# Designing a minibinder against a plasmid stabilization system protein

The target is a plasmid stabilization system protein, or possibly one domain of it. Its binding site spans an exposed strand and the neighboring helices.

Target sequence: MSRTILLEKHALKFLEKLDKDTACRIVEKLERLENDSIPPDARKLISLKQSSYRIRVGDYRILYRIEKDSIVVFSINKRSVVYKR

Starting binder, 92 residues: MIKLSDIIFYPLLPVKDDKGEIKEYAFMFKYKNKTYLGRAYEENGNIIFQAETSKGKTVRVTVPAEEAKKNEKVTLKALKRLAKKVIEEDEQ

Modelled complex:
């Protein structure tokens, strides 16, 4: 039994700002969660009360929580990598 | 001619607002090497399907909400119409 993927508004707004190829890769990864809500690369977010996880696509982290009938994506963040000279 | 078989559609993703309500959906479609992001939402008794071209132009397809609620094929037809319009705009 699969779970429906939901986006919180904050996550949609971030997704809309991405270049479309990156957004596509993220959506494709999210679709895989419908049948495997905790894939091998997921990391549990212990500081949150609900069953929440992080996955990565390139430089982006996608945070989601698992609910009874849905997987709710509540944040998409870019990890900033800056070399100091 | 744009063939629908050349367009990859991704499922509509419900969007949960700050009050926990689902009033819009996000979707994507891909044609050849171009990816498009769109939204669907209800406004004034209609369902609005919209997406931007690669140059940032907004394209819309509108259907009566009552028709979409009665027959999910109306929604699928609207998505297909929107995708064709967006891709045609980009290819001009």
């Amino acid at each position: 039994m699969s779970r429906t993927i939901l986006l919180e508004k904050h996550a949609l707004k971030f997704l809309e700002k991405l270049d479309k190829d990156t957004a596509c890769r993220i959506v494709e990864k999210l679709e895989r969660l419908e049948n495997d809500s905790i894939p091998p690369d997921a990391r549990k977010l212990i500081s949150l009360k609900q069953s929440s996880y992080r996955i990565r696509v390139g430089d982006y982290r996608i945070l989601y929580r698992i609910e009874k009938d849905s997987i709710v994506v509540f944040s998409i963040n870019k990890r900033s990598v800056v070399y100091k000279r | 001619m744009i063939k629908l078989s050349d367009i990859i559609f991704y499922p509509l993703l419900p969007v949960k607002d700050d009050k926990g309500e689902i009033k819009e959906y996000a979707f994507m479609f891909k044609y050849k090497n171009k990816t498009y992001l769109g939204r669907a939402y209800e406004e004034n008794g209609n369902i609005i399907f919209q997406a931007e071209t690669s140059k940032g132009k907004t394209v819309r397809v509108t259907v009566p909400a009552e028709e979409a609620k009665k027959n999910e094929k109306v929604t699928l037809k609207a998505l297909k119409r929107l995708a064709k319009k967006v891709i045609e705009e980009d290819e001009q």

The binder's first strand pairs with the target's backbone at L7 and K9, while its second and third strands and a loop meet the helical surface from target L12 to E31. Each candidate is built from the running best and compared with it, and its substitutions are kept only if it takes that place. All structures and outcomes here are computed, not measured.

## The binder's sheet and adjoining loop

The first candidate changes V to F at position 15, K to R at position 16 and L to G at position 37, and computed binding goes down sharply. In the starting binder, V15 touches target K9 and L12, K16 lies on the paired strand, and L37 meets target E16 and K20. Phenylalanine adds bulk and glycine removes a side chain, but the variant cannot be placed reliably, so the cause is unresolved.

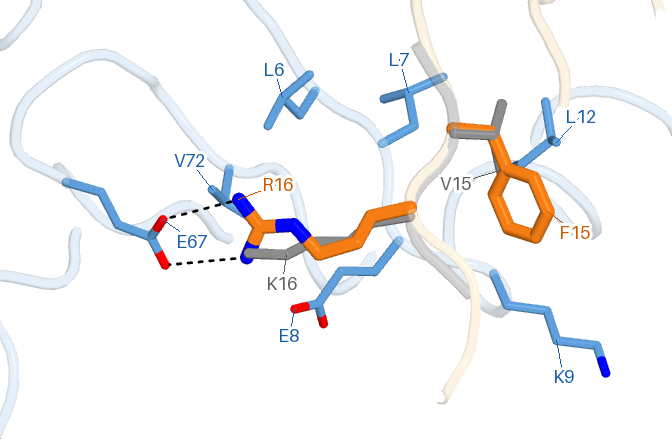
K to R at position 16 and V to F at position 15 near target L7, K9, L12 and E67, with old side chains gray, new ones orange and target residues blue. These views use one predicted model apiece and draw its polar contacts as dashes; the text counts only contacts that most of the models share.

With Y to N at position 10 and K to M at position 30, the design is a much poorer predicted binder. Its Y10 had rested against target C24 and E28, hydrogen bonding to the latter, and its K30 also touched C24. No dependable complex emerges. The much smaller asparagine may be unable to replace the ring, though methionine could share the blame.

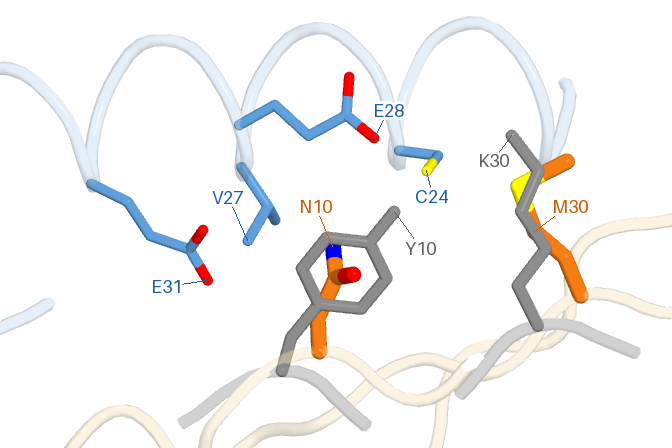
Y to N at position 10 and K to M at position 30, near target C24 and E28.

Combining M to Y at position 28, N to K at position 33 and T to D at position 35 is strongly disfavored by the calculation, and the binding arrangement becomes uncertain. Binder M28 had covered target A23, C24 and V27, with T35 against target K20 and C24 and N33 only grazing target D21. A rigid ring and a carboxylate may both suit this largely nonpolar patch poorly.

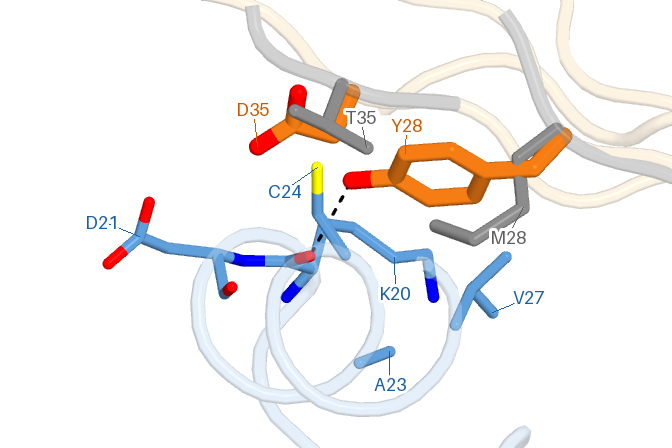
M to Y at position 28 and T to D at position 35, beside target K20, A23, C24 and V27.

## Along the paired strand

The candidate carrying K to L at position 16 and D to E at position 18 outperforms the starting design in silico. The binder's lysine had formed a salt bridge with target E67, but also sat near the like charge of target R65. Leucine gives up both, keeps the backbone hydrogen bonds and the contact with target E8, and adds target L6 and V72. Binder residue 18 makes no lasting contact in either form, so the new hydrophobic packing is the likelier explanation. This becomes the running best.

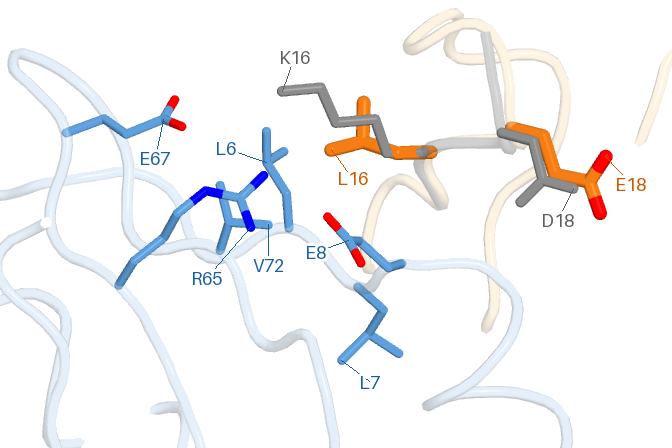
K to L at position 16 and D to E at position 18, with target L6, E8, R65, E67 and V72.

Computed binding goes up with L to M at position 13 and K to R at position 30. In the running best, binder L13 touches target L7 and V27; the longer, more flexible methionine holds these and also reaches target I5. Arginine meets target C24 much as lysine did. Elsewhere, binder Y10 gains target V27 and P14 gains target T4, while L37 loses target K20. Better filling between the target's strand and helix may explain the gain, and both substitutions are carried forward.

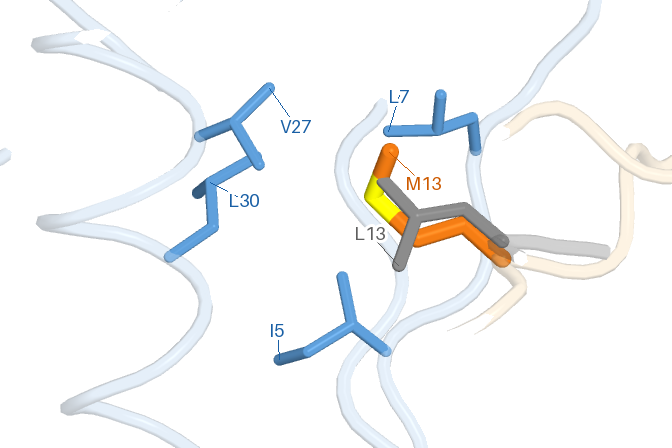
L to M at position 13, among target I5, L7, V27 and L30.

## The third strand against the target helix

N to G at position 33 with T to L at position 35 gives a design expected to be a far weaker binder. Binder residue 33 has no regular partner before or after. At position 35, threonine's contact with target K20 gives way to leucine's with A23 and C24, while binder M28 loses target C24. The leucine may be intruding on its neighbor's space.

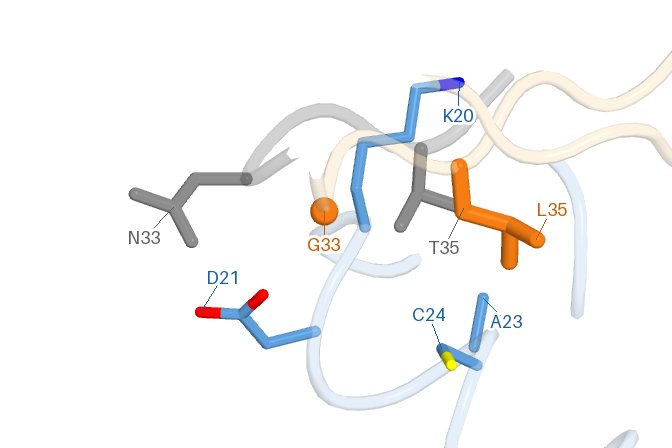
T to L at position 35 and N to G at position 33, near target K20, A23 and C24.

Pairing T to L at position 35 with K to Y at position 84 also underperforms badly in silico. Binder residue 84 stays out of the interface. Leucine now touches target K20, A23 and C24, but binder M28 loses A23 and C24, and binder R30 loses C24. The recurring displacement suggests that a side chain can gain contacts of its own at a cost to the whole interface.

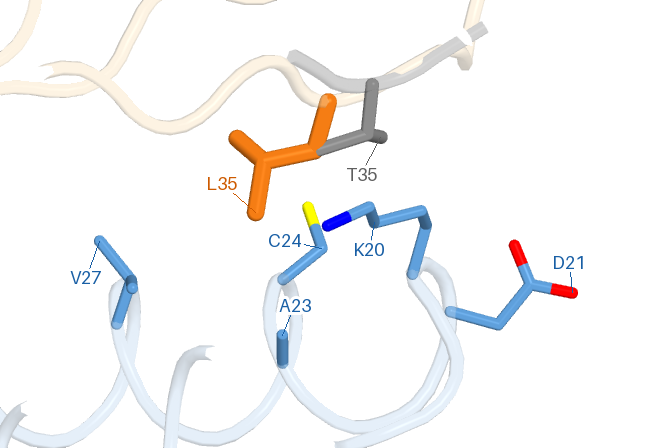
T to L at position 35, with target K20, A23, C24 and V27.

## Where the sheet meets target L12 and C24

Changing V to E at position 15 and R to W at position 30 sends computed binding far down, with no trustworthy model of the complex. Glutamate puts a charge where valine touched target K9 and the hydrophobic L12. Tryptophan puts a broad ring where arginine lay against target C24. Either could be disruptive.

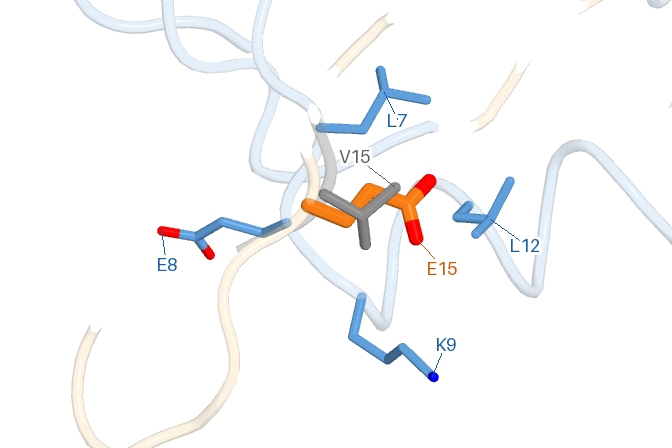
V to E at position 15, laid onto the earlier design's pose, near target L7, K9 and L12.

V to L at position 15 together with R to K at position 39 makes a much poorer predicted binder, again without a settled position on the target. Both substitutions look conservative. However, leucine is larger than valine and less inclined to form a strand, and lysine may not reproduce arginine's salt bridge to target E16. Their effects cannot be separated.

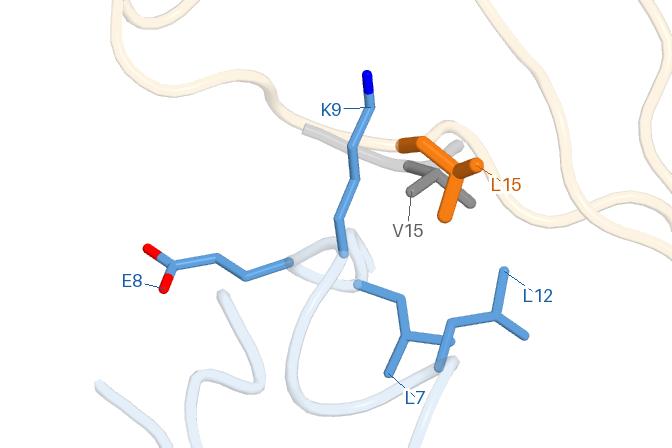
V to L at position 15, beside target L7, K9 and L12.

The calculation heavily disfavors I to V at position 22 combined with R to F at position 30 and offers no reliable complex. Binder I22 only brushes target L6, so suspicion falls more on the loss of R30 beside target C24. With acidic target residues nearby, a flexible, positive side chain may suit this spot better than a nonpolar one.

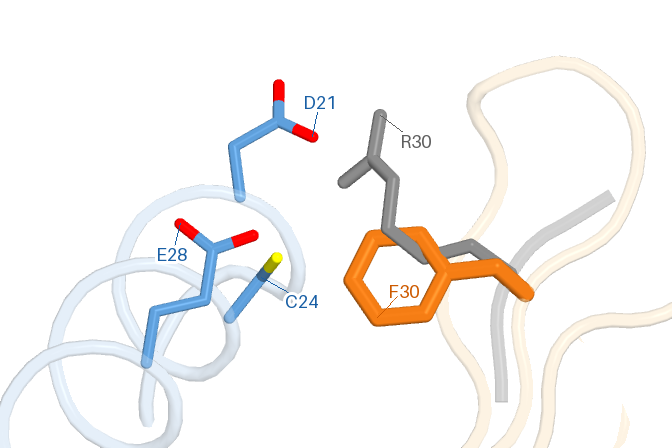
R to F at position 30, near target D21, C24 and E28.

A candidate with V to L at position 15, R to Y at position 30 and T to Q at position 35 falls far short of the running best in silico. The replaced residues touched target K9 and L12, C24, and K20, respectively. Glutamine lacks threonine's strand-favoring branch at the beta carbon, and the other substitutions echo earlier losses, but the model is too uncertain to single one out.

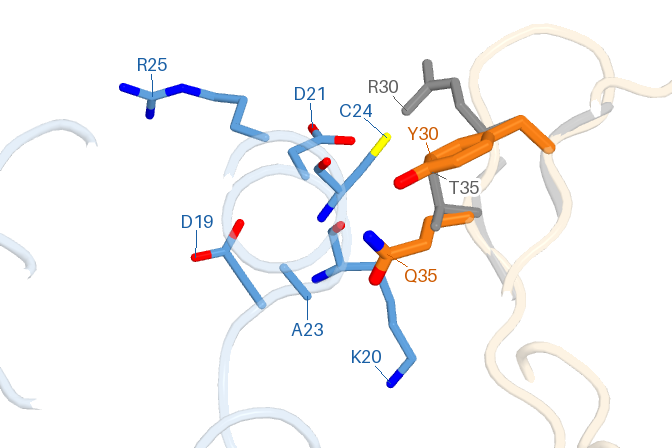
T to Q at position 35 and R to Y at position 30, laid onto the earlier design's pose, near target K20, D21 and C24.

## The loop and sheet along the helical face

With P to M at position 11, E to I at position 24 and T to I at position 35, the design is a better predicted binder. Proline touched only target E31. Methionine reaches target I5, L30, E31 and E34 and forms a backbone hydrogen bond to E31, plausibly using the amide hydrogen that proline lacks. Binder I35 extends from target K20 to D21 and C24, keeping threonine's beta branch and leaving binder M28's contacts intact.

Binder I24 forfeits a salt bridge to target K9 and merely skims target L12. Binder Y10 gains target E31, while M13 loses target I5 and R30 loses target C24. No single substitution can be credited, and all three pass into the running best.

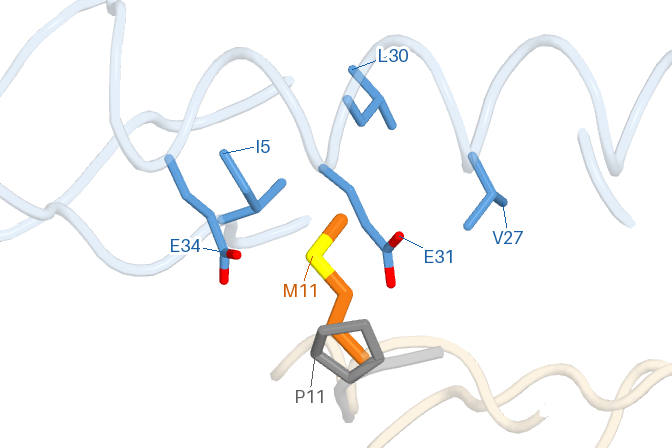
P to M at position 11, with target I5, L30, E31 and E34.

N to G at position 33, I to L at position 35 and L to V at position 37 together lower computed binding greatly. The glycine just grazes target D21. Leucine gives up target K20 and D21 for A23, keeping C24, which binder M28 loses. The shorter valine retains target E16 but not L15. Binder M11 also loses target L30, and a new contact between binder A26 and target L12 evidently does not compensate.

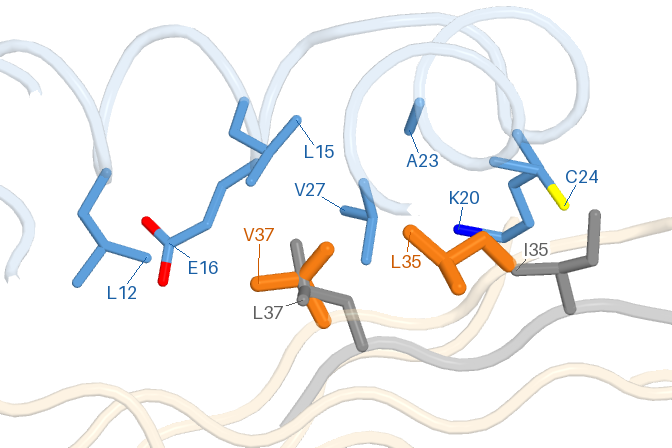
I to L at position 35 and L to V at position 37, near target L15, E16, K20, A23 and C24.

The candidate with Y to Q at position 10 and D to E at position 90 is expected to be a much weaker binder. Residue 90 has no steady partner on the target. Tyrosine had spanned target C24, V27, E28 and E31 and hydrogen bonded to E28, whereas glutamine makes only glancing contact. Binder R30 gains a salt bridge to target E28, apparently too little to replace the ring.

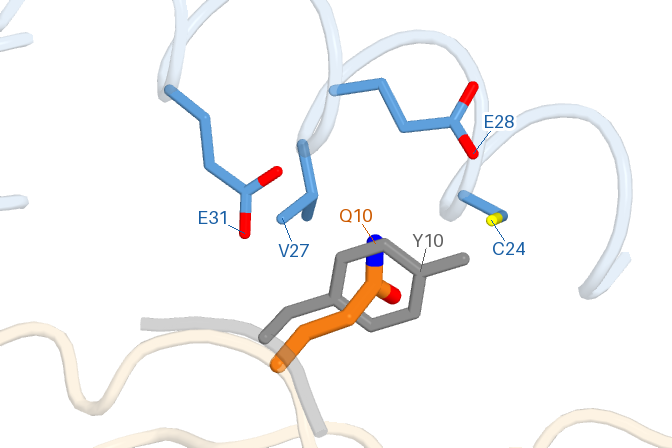
Y to Q at position 10, facing target C24, V27, E28 and E31.

I to L at position 35 and L to V at position 37, with binder N33 retained, are strongly disfavored by the calculation. The glycine is therefore not needed for the earlier loss. Leucine again shifts toward target A23, which binder M28 now loses, and valine again misses target L15. Isoleucine and leucine are equal in size, so any penalty at position 35 probably comes from shape.

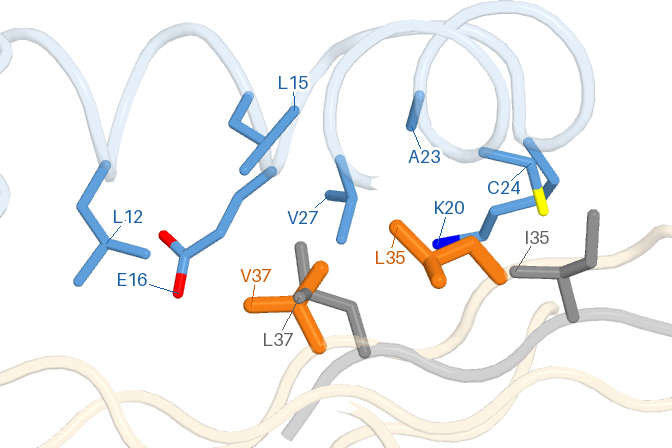
I to L at position 35 and L to V at position 37, with target L12, L15, K20 and A23.

Computed binding drops steeply for M to R at position 11 with L to V at position 37. Arginine forms a salt bridge with target E34 but gives up methionine's packing and backbone hydrogen bond. Binder Y10 also loses target C24 and E28. Valine keeps both target L15 and E16 here, which points toward the loop as the main problem.

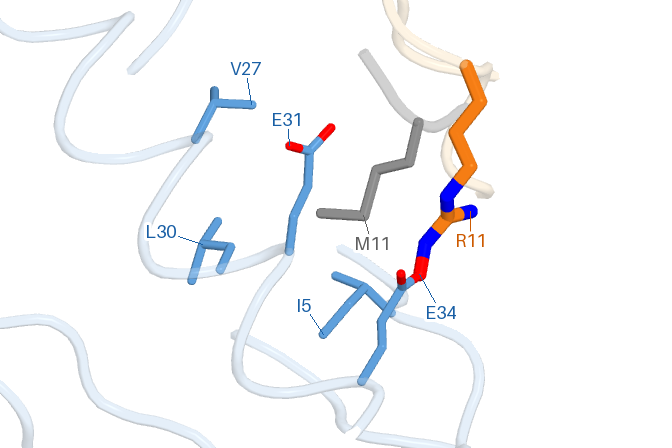
M to R at position 11, near target I5, L30, E31 and E34.

Y to Q at position 10 combined with M to R at position 11 yields a far poorer predicted binder. Glutamine only skims the surface that tyrosine covered, and arginine again offers just the salt bridge to target E34. Despite the target's glutamates, this region seems to reward close packing more than charge pairing.

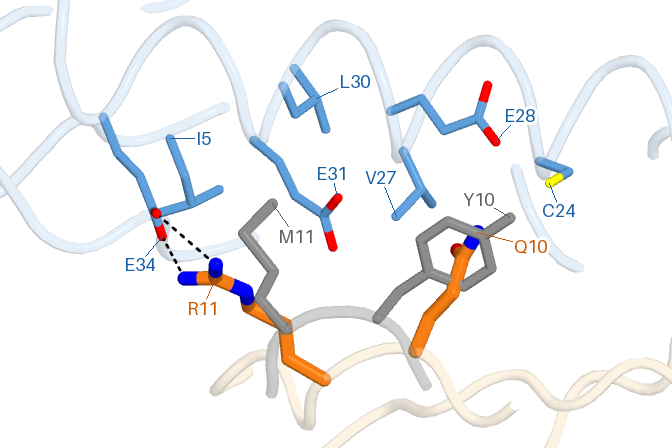
Y to Q at position 10 and M to R at position 11, with target C24, V27, E28, E31 and E34.

## What the target asks of a binder

The best design overall is the candidate that introduced M11, I24 and I35, and it also inherits M13, L16, E18 and R30. It is a far better predicted binder than the start, and its interface is modelled with confidence.

Final sequence: MIKLSDIIFYMLMPVLDEKGEIKIYAFMFRYKNKIYLGRAYEENGNIIFQAETSKGKTVRVTVPAEEAKKNEKVTLKALKRLAKKVIEEDEQ

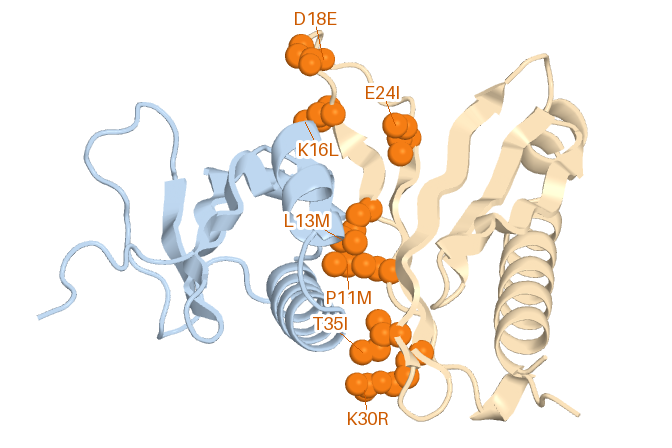
The final complex, with the target pale blue, the binder pale orange and side chains that differ from the start as orange spheres.

The predictions favor a binder strand that pairs with target L7 and K9 and carries nonpolar side chains: M13 against target L7 and V27, P14 against T4 and L6, a compact V15 against L12, and L16 against L6 and V72. In the preceding loop, they favor tyrosine at position 10, lying along the target helix and hydrogen bonding to E28, and methionine at position 11, reaching target I5 and L30.

Across the sheet, the favored arrangement has binder M28 over target A23, C24 and V27, with a beta-branched residue beside it at position 35, isoleucine in the best design. Binder L37 reaches target L15, and binder R39 forms a salt bridge with target E16.

Although each was tried only alongside other substitutions, the predictions argue against polar amides at position 10, arginine at 11, larger or charged residues at 15, aromatics or methionine at 30, leucine or a residue without a beta branch at 35, and shorter side chains at 37. Overall, they favor well-fitted hydrophobic contacts that leave neighboring side chains in place, even at the cost of a salt bridge.